# Designing a minibinder against a YceI family protein

The site on this YceI family protein, from a Flavobacteriaceae bacterium, posed a mixed chemical problem. Leucine, valine and methionine side chains, which favor burial, lay close to lysines, an arginine and backbone groups, which need water or a polar partner. A binder had to suit both kinds of surface.

Target sequence: MLNNIQFHKNIALLLILGHGFVASAQTKTYKVDVEKSQIEFKVKHLGVLNVEGSFKGFEGSLIFSGKKLFKINSIIKAESIDTNDEKRDETLRDSVYFNVIQFPDISFNSSSIEYSEGSNSIKGILKIKNVERTIDIPFQLVLRNSGTHALIAETIVVRKEFGLDFGAMDALVGNKVKVRLEIVYSTN

Starting minibinder, 66 residues: MLEKAVEAIEEFAELMEKRSGPLADFYNIQQKPPVDNPDENLDEDLDDDDIEQIKAFIEFFEKVKQ

Backbone model:
């Protein structure tokens, strides 16, 4: 009878436990391709007129577990706002609105990602200026005809929840900002 | 509702071209559409939130006319 059987059982158990916590899940990190991606928004002015714009400067990463998005983090440069009107963009950057000198970054960090029948959603914290809000972003992952991978999403941001208002002139601008995301991502 | 909103926008634009000051400056910088005809930017698919925004604009404009 081998006197060392119990000792070898303890070593084998330790090795199994060690391998167990190492073999959880494979993840892959992808970077946002800012030049192929778009962050677009639309808001009503004067009750019925659509004003469209975009943020041109941003970066982010997407972490996948298998084929499922597990985490997304992004930073948007508030100064990169572009509504195709230079004077409007200067006003939006100014201290009365985005105040880009004090608050250069708009950030989003996911908390959880839900995959359900007919609908996928990212829950996360959106920070604009000094205000954080939890938002839900319905999304789709697509493979384009060009062979590139993209995340497509549309959501609504309520600007006054972030203190983005125009004071006495606030009634001239819609409170709900419709946001459309086209996020192209690649390895490396 | 849509017809009243278009009329209010046209009347507001005429008023802002005759005025000076913070409201006219805000309109010429922030609100003035990029085209001569506001109908070109008009969103004809209105939901309940769009209707509430129209009501808010009309109420604001009624105060400005005073």
């Amino acid at each position: 009878m081998l006197n060392n059987i119990q000792f070898h059982k303890n070593i084998a158990l330790l090795l199994i436990l060690g391998h167990g916590f190492v073999a959880s899940a494979q993840t892959k990190t992808y970077k946002v391709d800012v030049e192929k991606s778009q962050i677009e928004f639309k808001v009503k002015h004067l009750g019925v007129l659509n004003v469209e714009g975009s943020f041109k400067g941003f970066e982010g990463s997407l972490i996948f577990s298998g084929k499922k998005l597990f985490k997304i983090n992004s930073i948007i440069k508030a100064e990169s706002i572009d509504t195709n009107d230079e004077k409007r963009d200067e006003t939006l950057r100014d201290s009365v609105y985005f105040n880009v000198i004090q608050f250069p970054d708009i950030s989003f960090n996911s908390s959880s990602i839900e995959y359900s029948e007919g609908s996928n959603s990212i829950k996360g914290i959106l920070k604009i200026k000094n205000v954080e809000r939890t938002i839900d972003i319905p999304f789709q992952l697509v493979l384009r005809n060009s062979g590139t991978h993209a995340l497509i999403a549309e959501t609504i941001v309520v600007r006054k929840e972030f203190g983005l208002d125009f004071g006495a002139m606030d009634a001239l601008v819609g409170n709900k900002v419709k946001v459309r995301l086209e996020i192209v991502y690649s390895t490396n | 509702m849509l017809e009243k909103a278009v009329e209010a926008i046209e009347e507001f634009a005429e008023l802002m071209e005759k005025r000076s000051g913070p409201l006219a400056d805000f309109y010429n910088i922030q609100q003035k559409p990029p085209v001569d005809n506001p109908d070109e930017n008009l969103d004809e698919d209105l939901d309940d939130d769009d209707i509430e925004q129209i009501k808010a604009f009309i109420e604001f404009f009624e105060k400005v006319k005073q």

All structures and outcomes here were predicted computationally, and none was tested at the bench. Each trial made several swaps in the template, meaning the best binder up to that point. Swapped residues always belong to the binder.

## Trial 1

Swapping Leu2 to Thr and Asp49 to Glu gave a design that underperformed the start in silico. The first swap made helix 1 more polar, and the second lengthened an acidic side chain in helix 3. Neither design could be placed reliably on the target, so contacts offered no explanation.

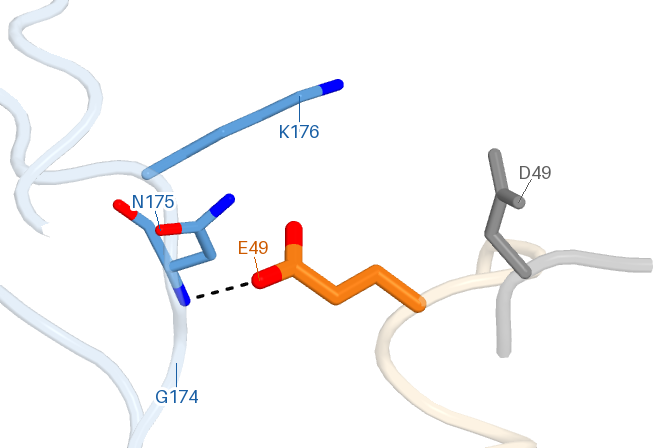
Asp49 to Glu near target Gly174, Asn175 and Lys176, with the old binder overlaid on the new pose, the old side chain gray, the new one orange and target residues blue. Each close-up shows one of several predicted models, with close polar atoms joined by dashes; some don't hold up in repeat predictions, and the text doesn't count them.

## Trial 2

With Leu2 to Gln, Ala5 to Val, Phe12 to Asp and Leu23 to Ile, the binder was less likely to bind, by the model. Helix 1 gave up two large hydrophobic side chains, while the helix 2 swap at position 23 was conservative. The binding mode remained uncertain, and the start stayed the template.

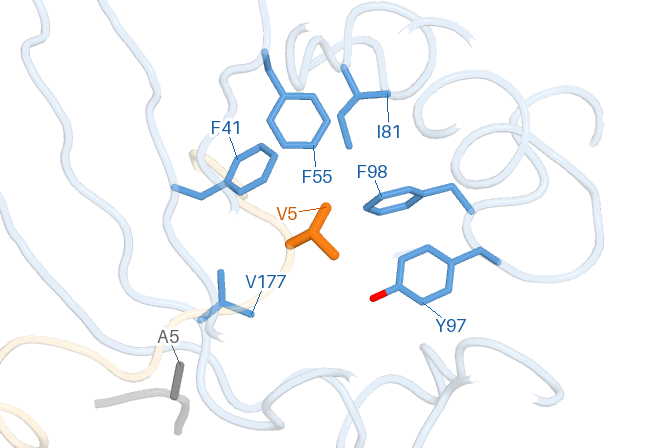
Ala5 to Val, with the old binder overlaid on the new pose, and target Phe41, Phe55, Ile81, Tyr97, Phe98 and Val177.

## Trial 3

Pro34 to Ala and Ile58 to Glu together outperformed the template in silico by a wide margin. The binder now took a well-defined position, with Ala34 in helix 2 resting against target Leu49. Glu58 in helix 3 made no lasting target contact.

Proline lacks the amide hydrogen that helices use for hydrogen bonding, so alanine may have steadied helix 2, though neither swap was tested alone. Both were carried forward.

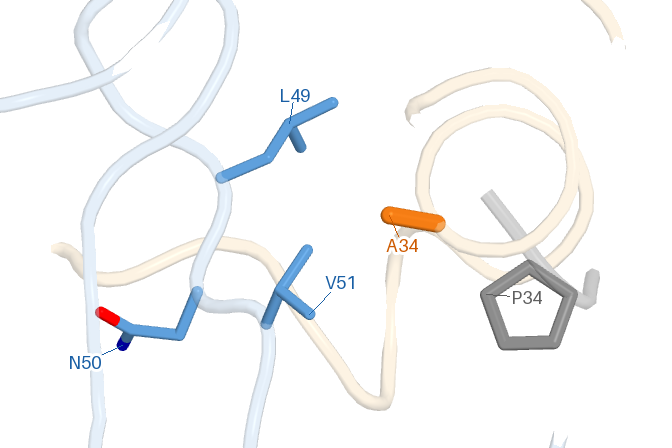
Pro34 to Ala beside target Leu49, Asn50 and Val51, with the old binder overlaid on the new pose.

## Trial 4

The model rated a design with Asp43 to Ser and Gln53 to Ser far less likely to bind. In the binder's loop, Asp43 had formed a salt bridge with target Lys44 and a hydrogen bond to target Asn50. Serine offered a hydrogen bond to that lysine instead and kept the backbone pairing with target Val48.

In helix 3, Ser53 still touched target Gly47 but lost glutamine's hydrogen bonds to the backbone of target Ala171 and Gly174. Weakening two polar anchors at once may have been too much for this template, which was left unchanged.

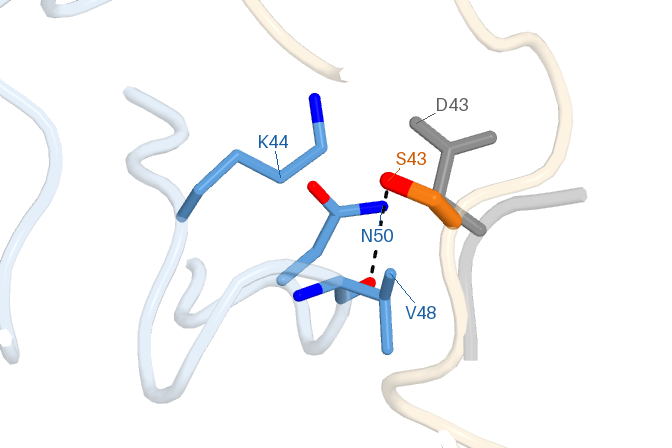
Asp43 to Ser with target Lys44, Val48 and Asn50.

## Trial 5

A design carrying Gln30 to Phe, Pro33 to Gly, Pro38 to Ile and Gln53 to Ser outperformed the template in silico. In helix 2, Phe30 kept a backbone hydrogen bond to target Arg88, lost one to target His45, and extended its packing to target Thr91, Leu92 and Phe166. Ile38 in the loop gained a contact with target Leu49, while Gly33 had no steady partner.

Ser53 again gave up glutamine's hydrogen bonds, so the added nonpolar burial plausibly outweighed that loss. All four swaps entered the template.

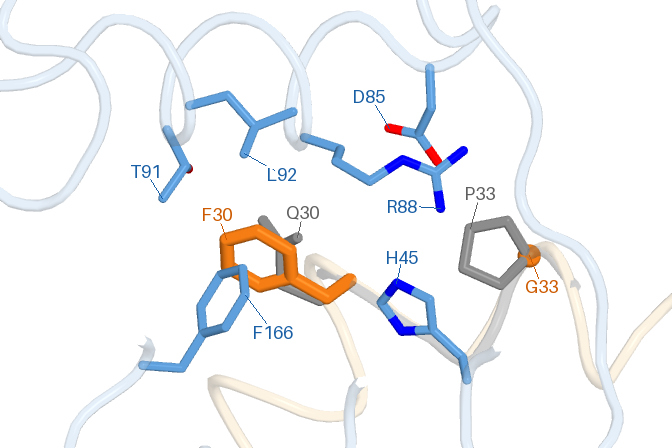
Gln30 to Phe and Pro33 to Gly with target His45, Asp85, Arg88, Thr91, Leu92 and Phe166.

## Trial 6

Leu2 to Val, Phe12 to Gln, Phe26 to Ile and Asp43 to Glu underperformed heavily in silico and were dropped. Position 2 let go of target Val48, and position 12 of target Leu46 and Leu172. In helix 2, Phe26 had covered target Phe166, Met169, Leu172 and Val173, whereas isoleucine reached only the methionine. Glu43 lacked the salt bridge to target Lys44. Lost hydrophobic coverage was a likely cause, though no single swap could be blamed.

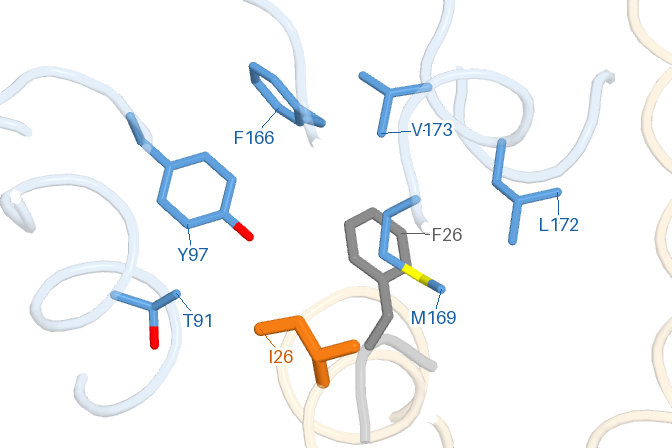
Phe26 to Ile with target residues including Phe166, Met169, Leu172 and Val173.

## Trial 7

Two helix 2 swaps, Leu23 to Phe and Ile29 to Phe, made binding less likely, by the model. Phe23 kept target Met169 and added target Ala168. Phe29 stayed on target Lys87 but traded packing against target Arg88 for a backbone hydrogen bond, and binder Val35 slipped off target Leu49. These mixed changes did not clearly explain the result, and the template stood.

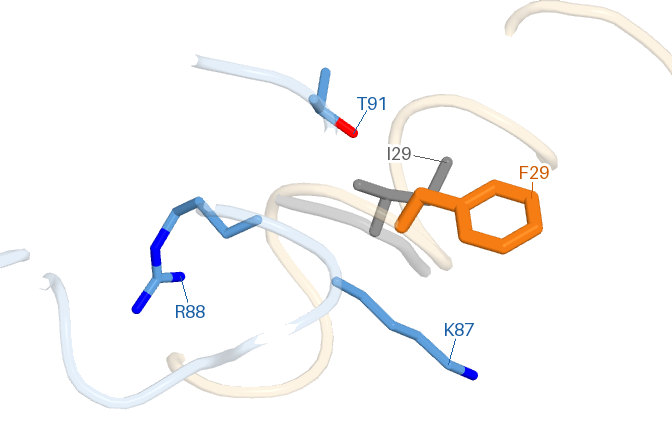
Ile29 to Phe beside target Lys87, Arg88 and Thr91.

## Trial 8

After Phe26 to Gly, Gln31 to Met, Ile54 to Asn and Phe57 to Met, the design underperformed the template by a large margin in silico. Glycine left the hydrophobic patch around target Met169 with almost no contact from position 26. Met31 added nonpolar packing but could not replace glutamine's hydrogen bonds to target His45 and the backbone of target Leu172.

In helix 3, Asn54 lost target Val48, while Met57 kept the partners of the ring it replaced. The cost therefore probably lay among the other three swaps. None was kept.

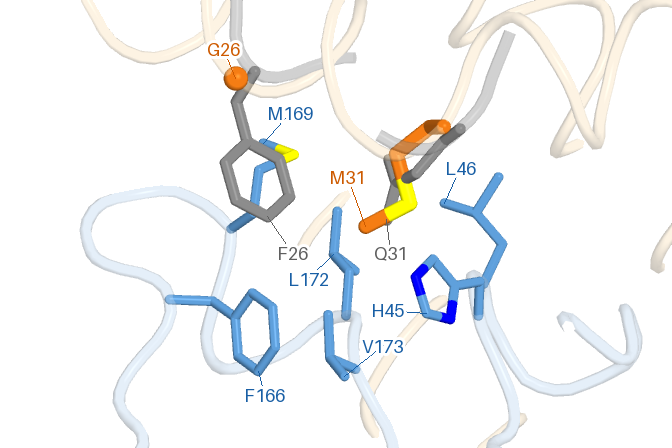
Gln31 to Met and Phe26 to Gly with target His45, Leu46, Phe166, Met169, Leu172 and Val173.

## Trial 9

Leu23 to Tyr, Tyr27 to Phe, Ile29 to Leu and, in the binder's loop, Leu46 to Met left the design far less likely to bind, by the model. In the template, Leu23 had touched target Met169, Ile29 had lain against target Lys87 and Arg88, and the other two had only grazed the target. The variant had no dependable placement, so why such mild swaps cost so much was unclear. It was discarded.

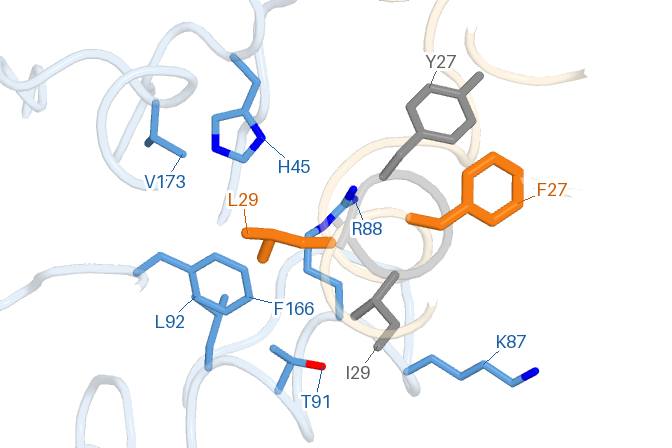
Ile29 to Leu and Tyr27 to Phe with target residues including His45, Lys87, Arg88 and Thr91.

## Trial 10

The combination of Ala5 to Gly, Phe12 to Ile, Tyr27 to Pro and Gln31 to Val greatly underperformed in silico and was set aside. The template's Ala5 had met target Val48, Phe12 had covered target Leu46 and Leu172, and Gln31 had supplied hydrogen bonds. No reliable complex emerged after the swaps. Glycine, proline and valine are all relatively poor helix formers, so the fold itself may have suffered.

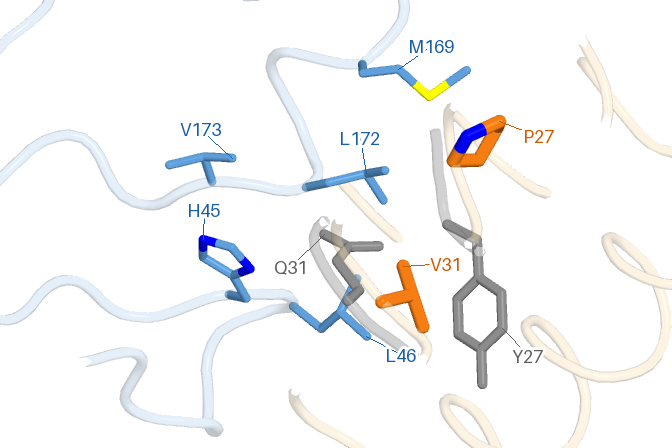
Gln31 to Val and Tyr27 to Pro with target His45, Leu46, Met169, Leu172 and Val173.

## Trial 11

With Leu42 to Met and Phe60 to Glu, binding became far less likely, by the model. Loop position 42 held on to target Val48 but lost target Leu49. In helix 3, position 60 kept target Ala171 but lost target Leu172. A carboxylate is costly to strip of water against nonpolar surface, which may explain part of the drop. Neither swap was retained.

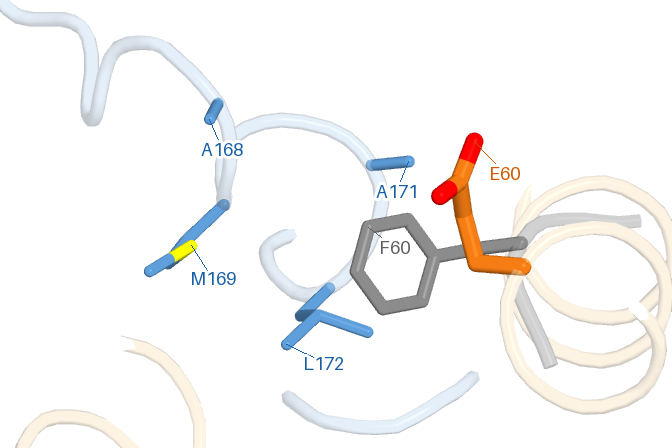
Phe60 to Glu beside target Ala168, Met169, Ala171 and Leu172.

## Trial 12

Ile38 to Ala, Asp49 to Asn, Ile54 to Val and Phe57 to Trp roughly matched the template in silico. The smaller Ala38 and Val54 drew back from target Leu49 and Val48, respectively, and Asn49 replaced a salt bridge to target Lys176 with a hydrogen bond. Trp57 stayed on target Leu46 and Leu172 and added a hydrogen bond to the former's backbone. Gains and losses may have cancelled, and the template was kept.

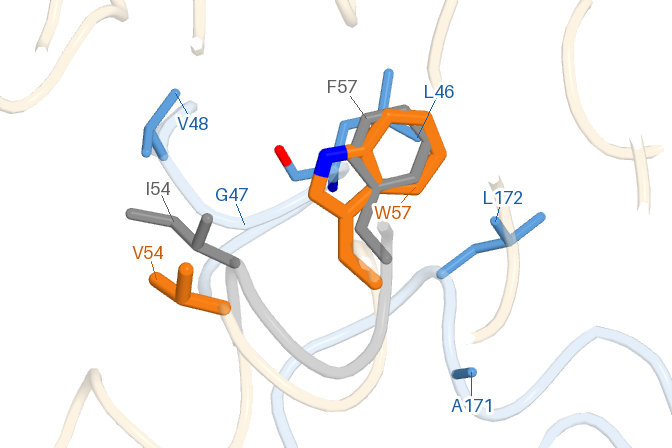
Phe57 to Trp and Ile54 to Val with target Leu46, Gly47, Val48, Ala171 and Leu172.

## Trial 13

Asp43 to Ser and Phe61 to Leu made the design more likely to bind, by the model, and both joined the template. Ser43 gave up the salt bridge to target Lys44 and the hydrogen bond to target Asn50, but it packed against the lysine and restored backbone pairing with target Val48. Position 61 in helix 3 had no steady target contact before or after.

Ser43 and Ser53 were now together, as in trial 4, with the opposite outcome. One possible reason is that the backbone pairing was a gain here, whereas the earlier template already had it. An indirect effect of Leu61 was also possible.

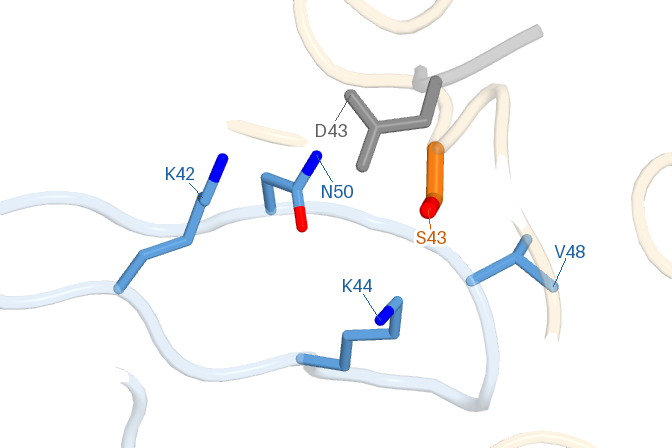
Asp43 to Ser with target Lys42, Lys44, Val48 and Asn50.

## Trial 14

A variant with Phe12 to Trp, Phe26 to Lys, Phe30 to Tyr and Asn41 to Leu underperformed sharply in silico and was not adopted. Trp12 lost target Leu172, and Lys26 retained only target Met169. Tyr30 left the site around target Arg88, Thr91 and Leu92 for target Met169, Leu172 and Val173, perhaps filling the space that Phe26 had vacated. Leu41 preserved the loop's backbone bond to target Asn50, which made the disrupted aromatic packing the likelier cause.

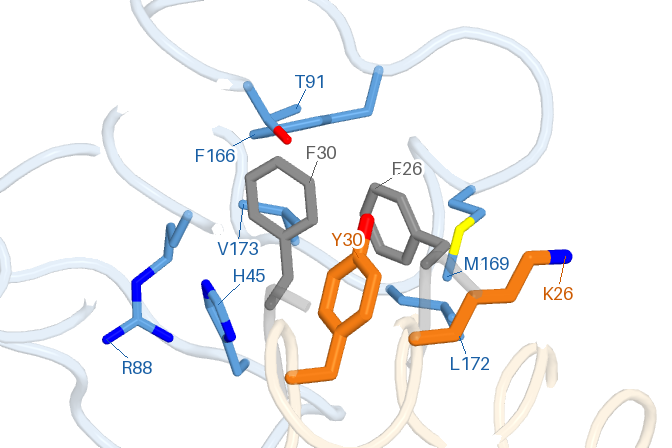
Phe30 to Tyr and Phe26 to Lys with target residues including Arg88, Thr91, Phe166, Met169, Leu172 and Val173.

## Trial 15

Asp49 to Leu and Ile54 to Phe left the binder about as likely to bind as before, by the model. Position 49 lost its salt bridge to target Lys176, and Phe54 touched target Gly47 but no longer target Val48. A new salt bridge between binder Asp48 and target Lys42, along with hydrogen bonds from binder Ser43, may have compensated. The template did not change.

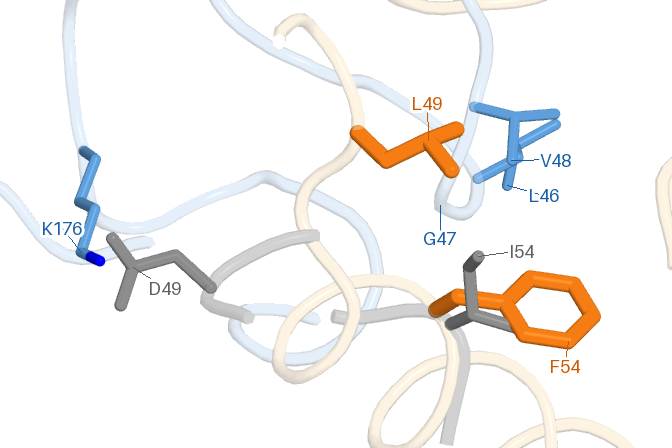
Ile54 to Phe and Asp49 to Leu with target Leu46, Gly47, Val48 and Lys176.

## What the predictions favored

The best design came from trial 13 and far outperformed the start in silico, with a confidently modelled interface. It combined the swaps of trials 3, 5 and 13.

Final sequence: MLEKAVEAIEEFAELMEKRSGPLADFYNIFQKGAVDNIDENLSEDLDDDDIESIKAFEEFLEKVKQ

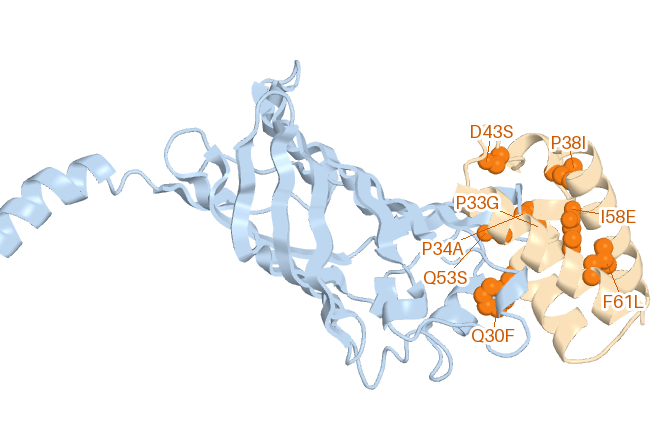
The final complex, with the target pale blue, the binder pale orange and side chains that differ from the start as orange spheres.

The predictions favored an aromatic center. Binder Phe26 covered target Phe166, Met169, Leu172 and Val173, and Phe30 lay against target His45, Arg88, Thr91, Leu92 and Phe166. Binder Phe12, Phe57 and Phe60 surrounded target Leu172, with tryptophan apparently tolerated at 57. Aliphatic side chains at binder positions 2, 5, 9, 34, 35, 38, 42 and 54 covered the target stretch from Leu46 to Leu49.

The favored polar contacts were hydrogen bonds from binder Gln31 to target His45 and the Leu172 backbone, and backbone pairing of binder Asn41 and Ser43 with target Asn50 and Val48. Binder Asp49 and Asp50 met target Lys176 and Lys44, although the first of these salt bridges seemed dispensable.

Because swaps always came in groups, the things to avoid remained inferences. The predictions disfavored replacing the phenylalanines at binder positions 12 and 26, putting a charge at 26 or 60, removing the amide at 31, and placing proline in helix 2.